# Tuning a nanobody against signal recognition particle 9 kDa protein

Target, the signal recognition particle 9 kDa protein from Chromadorea: MTYFTNWEEFSKAVERLYASNPTRCRFVVKYEHKKGKMVLKMTDDVVCVQYGTDQLQDVKRLEKLTATLMRNIVAK

Starting nanobody: QVQLQESGGGLVQAGGSLRLSCVASGRIDSNMLLVWFRQAPGKERKFVAAILGIQLDYAESVKGRFTISRDNAKNTVHLQMNSLKPEDTAVYYCHSFLIDSVPFYWGKGTQVTVSS

In silico complex, binder last:
Amino acid sequence: MTYFTNWEEFSKAVERLYASNPTRCRFVVKYEHKKGKMVLKMTDDVVCVQYGTDQLQDVKRLEKLTATLMRNIVAK
Amino acid sequence: QVQLQESGGGLVQAGGSLRLSCVASGRIDSNMLLVWFRQAPGKERKFVAAILGIQLDYAESVKGRFTISRDNAKNTVHLQMNSLKPEDTAVYYCHSFLIDSVPFYWGKGTQVTVSS
């Protein structure tokens, strides 16, 4: 399990993980009470990558990331 | 797997109100993100409001007029829209940014039309 503090490194790790196992991946955004933060998690049940932020404005970054993931599924 | 369905749109005069609903077909954790977006014809989809646990956020253009809320008992998130303006006319979408063995897609949305 890898916890990222840098968005660009997190987003690259998410894209790589999803590309390798798209049907096994789960992505979720939750509020973590222990950390008091929004936590983004992508996992394929073997590898887990996480990113935490106290900035809800990161939703714009999240929309861009998920749009990129969707294009990679469709673009073949 | 979780699917979201938007409802509550319609035609309303400027100054009026509408209450949109986003109903989940699967279980949604009360601390999961839910976001309303809107898309006017020929324009890109824009952020409207988000709820994450107790945290709320709004686009500047809707602050003071729109309220996002969650009803965990009904697995539903609402968008109360007051003081509607013609520029609020759009298809409204709800989204959880959840991927769970199903491709990540936008729903059909619900049309809101505000006449002057």
């Amino acid at each position: 399990m890898t916890y990222f503090t840098n968005w660009e490194e997190f987003s690259k790790a998410v894209e790589r993980l999803y590309a390798s196992n798209p049907t096994r991946c789960r992505f979720v955004v939750k509020y973590e009470h222990k950390k008091g933060k929004m936590v983004l998690k992508m996992t394929d049940d073997v590898v887990c990558v996480q990113y935490g932020t106290d900035q809800l404005q990161d939703v714009k970054r999240l929309e861009k990331l998920t749009a990129t993931l969707m294009r990679n599924i469709v673009a073949k | 797997q979780v699917q979201l369905q938007e409802s509550g749109g319609g035609l309303v005069q400027a100054g009026g109100s509408l209450r949109l609903s986003c109903v989940a077909s699967g279980r949604i954790d009360s601390n999961m993100l839910l976001v309303w977006f809107r898309q006017a014809p020929g324009k890109e989809r824009k952020f409207v409001a988000a709820i994450l646990g107790i945290q709320l956020d709004y686009a500047e253009s809707v602050k003071g007029r729109f309220t996002i809320s969650r009803d965990n008992a009904k697995n539903t998130v609402h968008l109360q829209m007051n003081s509607l303006k013609p520029e609020d006319t759009a298809v409204y979408y709800c989204h959880s940014f959840l991927i769970d063995s199903v491709p990540f897609y936008w729903g059909k949305g619900t049309q809101v039309t505000v006449s002057s």

The site combined a target strand, running from Arg26 to Tyr31, with a helical face bearing Leu56, Val59, Leu62 and Glu63. The nanobody's CDR1 and CDR3 loops formed backbone hydrogen bonds with the strand. CDR2 sat by target Tyr31 and Leu56, while framework and CDR3 phenylalanines rested on the helix.

All structures and binding effects here were computed rather than measured. Each step made changes to the running best nanobody, and numbering is sequential along each chain, without an antibody scheme.

1. N31G in CDR1 and I99L in CDR3 scored below the starting design. Binder Asn31 and Ile99 had made backbone hydrogen bonds to target Tyr31 and Phe27, respectively. The variant could not be placed reliably, but glycine's flexibility or leucine's different branching may have unsettled those anchors.

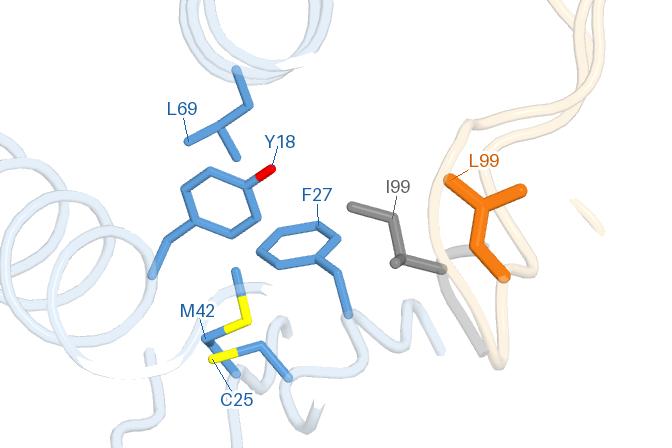
I99L beside target Tyr18, Phe27 and Met42, with the old side chain gray, the new one orange and target residues blue. Throughout, dashed lines are the polar contacts of just the one model drawn; the text follows the consensus of the predictions, so the two can differ.

2. With N31W and the CDR3 change F97H, the nanobody was predicted to bind more weakly. Binder Asn31 had touched target Lys30, and binder Phe97 had lain against target Val59, Leu62 and Glu63. A polar histidine may suit that largely greasy patch poorly, though the new pose was too uncertain to tell.

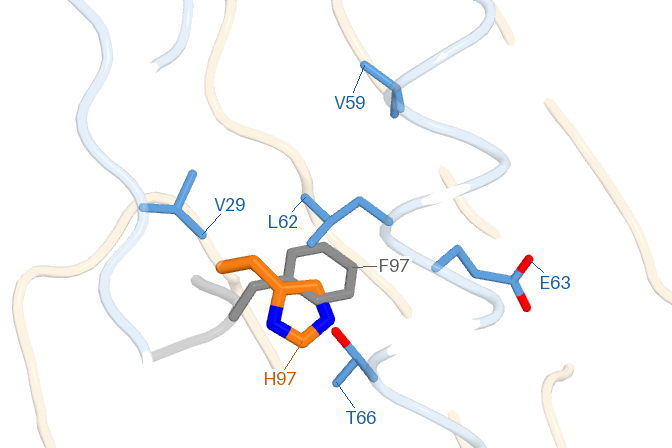
F97H among target Val59, Leu62 and Glu63.

3. D29N in CDR1 and Y105W in CDR3 scored below the running best. Binder Asp29 had formed a salt bridge with target Lys30, whereas binder Tyr105 only grazed target Met70. No dependable pose emerged, but losing the charge pair was a plausible cost.

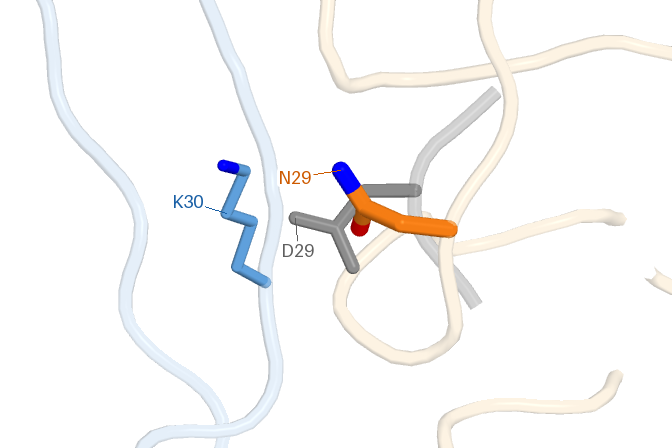
D29N near target Lys30, with the variant laid onto the earlier design's pose.

4. L52I in CDR2 and I99W gave a design predicted to bind more tightly, and it became the running best. Binder Ile52 kept leucine's neighbours. Binder Trp99 retained the contacts with target Tyr18 and Phe27, backbone bond included, and also reached Cys25, Met42 and Leu69. The broad ring probably filled this hydrophobic patch better, although neither change was tested alone.

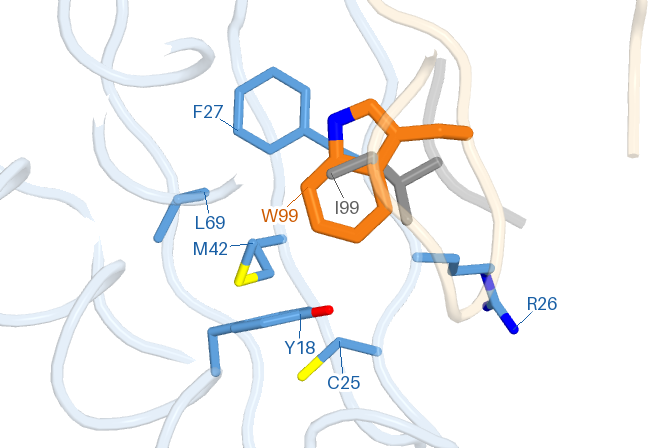
I99W among target Tyr18, Cys25, Phe27, Met42 and Leu69.

5. W99Y and S101H, both in CDR3, scored about level with the running best and were not kept. Binder Tyr99 gave up target Met42 and Leu69 but hydrogen-bonded to the backbone of Pro22. At binder position 101, histidine traded serine's bonds to target Tyr18 and Thr23 for a bond to Arg24. Gains and losses may have cancelled.

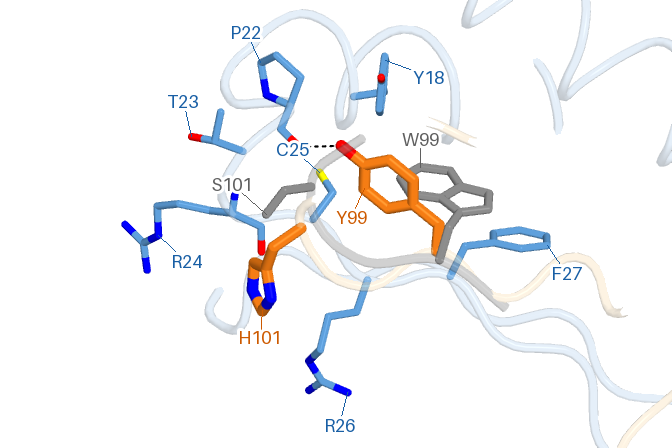
W99Y and S101H beside target Tyr18, Pro22, Thr23 and Arg24.

6. N31D and the CDR3 change D100R scored above the running best, and both were carried forward. Binder Asp31 preserved the backbone bond to target Tyr31 and added a hydrogen bond to His33, a natural partner for a carboxylate. Binder Arg100 still touched target Arg26, now placing like charges together, so the new bond seemed the likelier benefit.

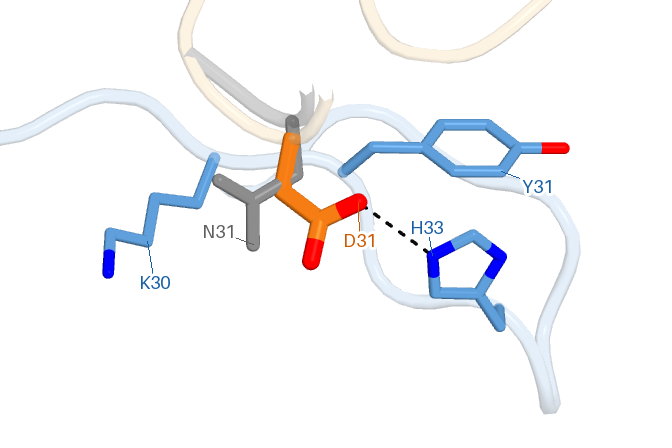
N31D beside target Lys30, Tyr31 and His33.

7. After Q55K in CDR2 and F104M in CDR3, the nanobody was predicted to bind more tightly and became the running best. Binder Lys55 lay against target Tyr31 and Leu56, as glutamine had. Binder Met104 made no lasting contact, and neighbouring Pro103 took over the contact with target Thr66 while leaving Tyr18 and Leu69. These shifts did not clearly explain the gain.

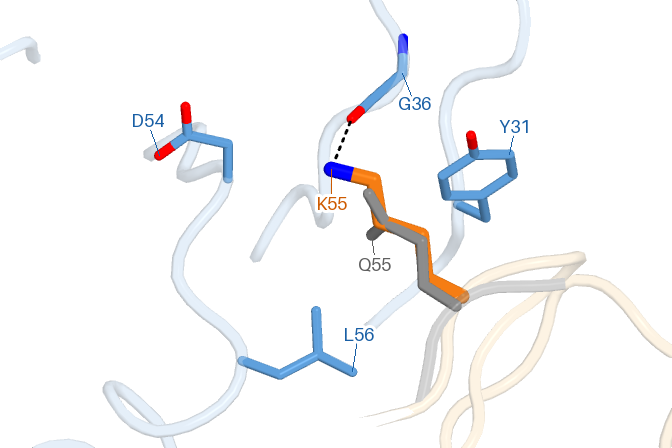
Q55K beside target Tyr31 and Leu56.

8. G53A in CDR2, paired with F97L, scored far below the running best. Binder Ala53 gained fuller contact with target Tyr31, and binder Leu97 exchanged target Glu63 for Val59. Meanwhile, CDR1 lost its backbone bonds to target Val29 and Tyr31, suggesting that the changes had disturbed its alignment with the strand.

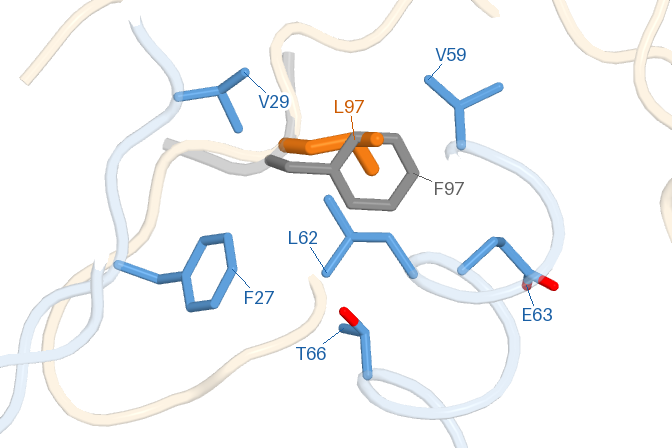
F97L among target Val29, Val59, Leu62 and Glu63.

9. D31N and the CDR3 change V102A were predicted to weaken binding. Binder Asn31 kept aspartate's contacts, even the bond to target His33. Binder Val102 had rested on target Met70, but alanine merely brushed Tyr18 and Ile73. Either the lost charge or the reduced packing could have been responsible.

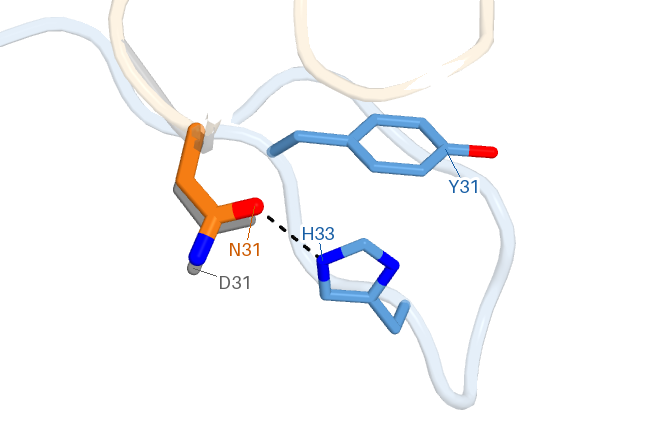
D31N beside target Tyr31 and His33.

10. The CDR3 pair L98D and P103V scored below the running best. Binder Leu98 had covered target Val28, which aspartate hardly reached. Binder Val103 lost proline's hold on target Thr66, Met70 and Ile73, and CDR1's backbone bond to target Val29 disappeared. A charge beside a nonpolar surface and a less rigid loop were both possible causes.

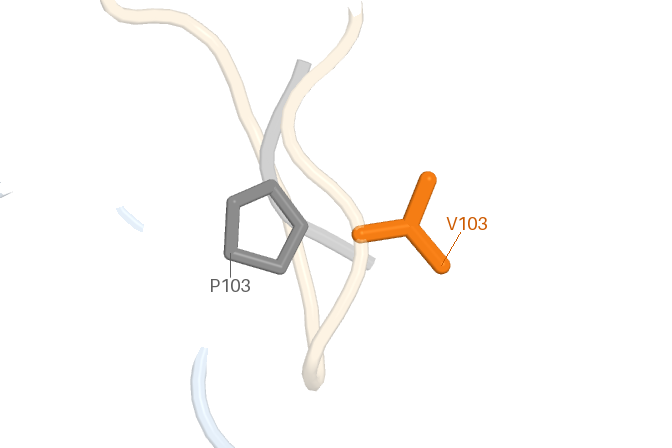
P103V, with the old binder laid onto the new pose and no target residue close enough to draw.

11. Combining I54F in CDR2 with F97L gave a design predicted to bind far more weakly. Binder Phe54 lost isoleucine's contact with target Tyr31, while binder Leu97 again left target Glu63. The same CDR1 backbone bonds broke as in step 8, casting suspicion on the shared F97L change.

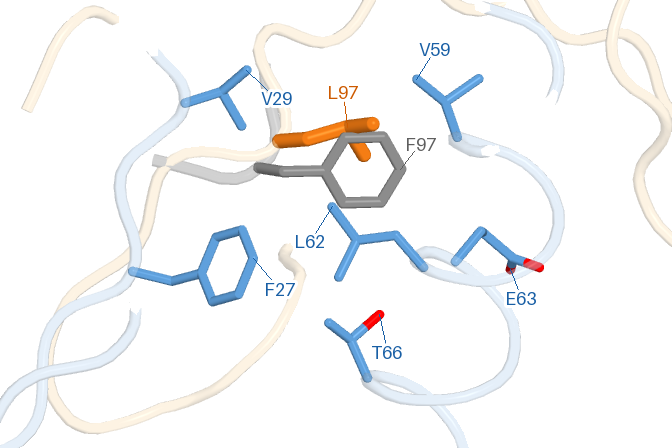
F97L near target Phe27, Val59, Leu62 and Glu63.

12. M32T in CDR1 and W99G scored far below the running best. Binder Thr32 no longer held target Lys30 as methionine had. Binder Gly99 lost tryptophan's packing against target Tyr18, Phe27, Met42 and Leu69, along with the backbone bond to Phe27. Leaving that hydrophobic patch unfilled was probably costly.

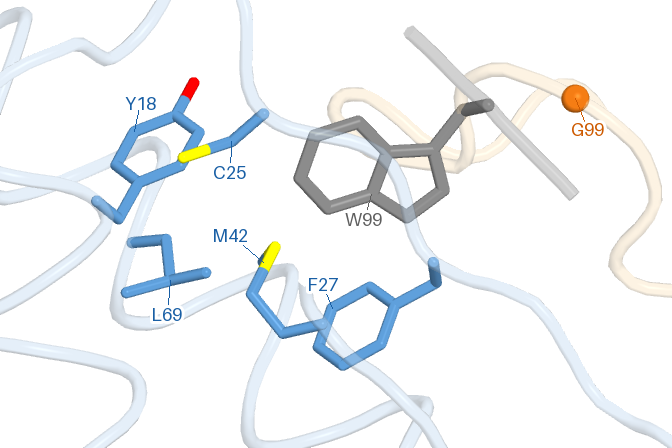
W99G among target Tyr18, Phe27, Met42 and Leu69.

13. With D31R and I52L, predicted binding was weaker. Binder Arg31 lost aspartate's bonds to target Tyr31 and His33, perhaps because a long, positive side chain fitted poorly near target Lys30. Binder Leu52 kept most of isoleucine's contacts but missed target Val29, which also lost its backbone bond to CDR1.

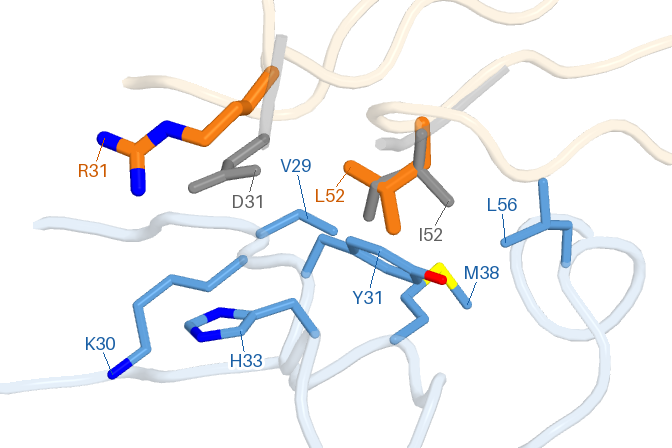
I52L and D31R beside target Val29, Lys30, Tyr31 and His33.

14. I52W and K55N together scored far below the running best. Binder Ile52 had nestled among target Val29, Lys30, Tyr31, Met38 and Leu56, with binder Lys55 alongside. Tryptophan may have been too bulky for that space, but there was no trustworthy pose to check.

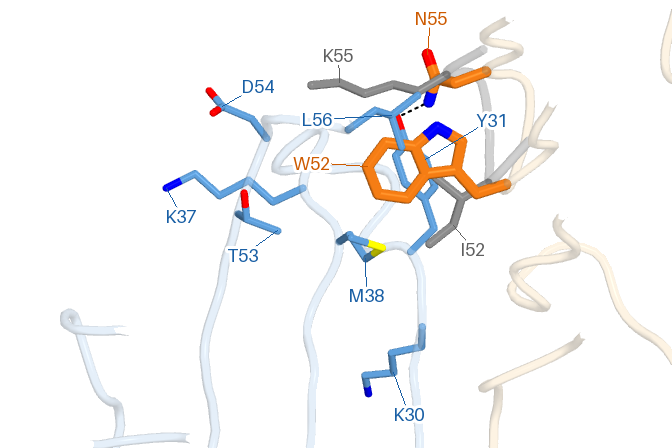
I52W and K55N near target Tyr31, Met38 and Leu56.

15. The variant carrying F97Y and V102L was predicted to bind much more weakly. Binder Tyr97 hydrogen-bonded to target Glu63, which phenylalanine had simply leaned on. However, binder Leu102 lost valine's contact with target Met70, and CDR1's backbone bond to target Val29 broke. The new bond apparently could not offset a poorer fit elsewhere.

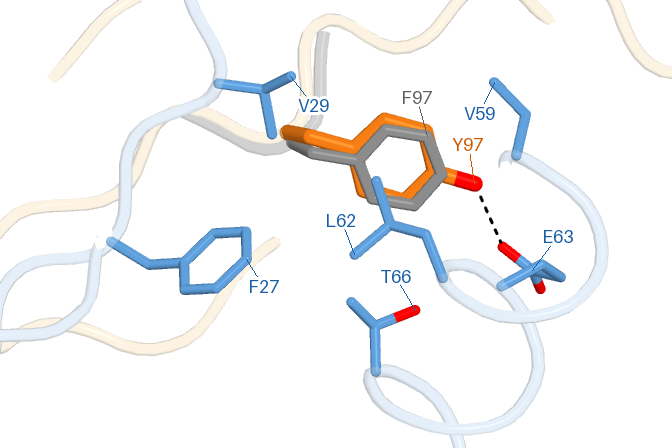
F97Y beside target Leu62, Glu63 and Thr66.

16. A50W in CDR2 and F97L scored far below the running best. Binder Ala50 had sat against target Leu56, and binder Phe97 against target Leu62 and Glu63. The new arrangement was uncertain, but crowding at the first site may have compounded the loss of the ring at the second.

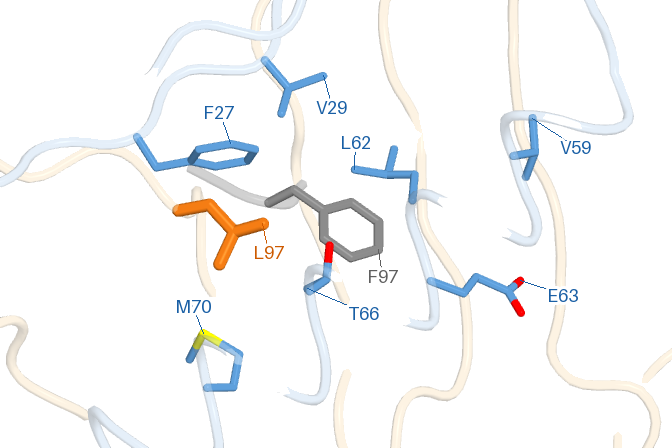
F97L among target Val59, Leu62, Glu63 and Thr66.

The best design came from step 7 and carried N31D, L52I, Q55K, I99W, D100R and F104M. It was predicted to bind far more tightly than the start, with moderate confidence in its modelled interface.

Final nanobody: QVQLQESGGGLVQAGGSLRLSCVASGRIDSDMLLVWFRQAPGKERKFVAAIIGIKLDYAESVKGRFTISRDNAKNTVHLQMNSLKPEDTAVYYCHSFLWRSVPMYWGKGTQVTVSS

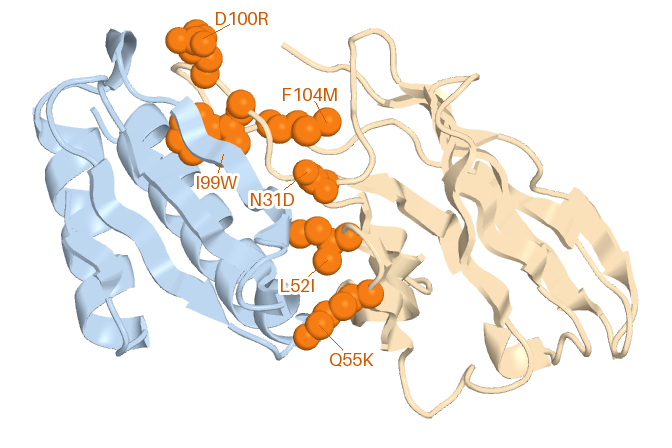
The final complex, with the target pale blue, the binder pale orange and side chains that differ from the start as orange spheres.

Because changes came in pairs, each residue's role remains an inference. The predictions favored a large aromatic at binder position 99, facing target Tyr18 and Phe27, and phenylalanine at binder position 97 against the helix. They also favored a compact hydrophobic residue at binder position 52, with nonpolar Leu98, Val102 and Pro103 supporting CDR3. In CDR1, aspartates at 29 and 31 suited target Lys30 and His33.

The predictions argued against glycine at binder position 99, replacing Phe97, adding charge at 98, or putting bulky side chains at 31, 50 or 52. Above all, they favored intact backbone pairing with the target strand: every variant seen to lose the bond between binder Leu33 and target Val29 scored below the running best.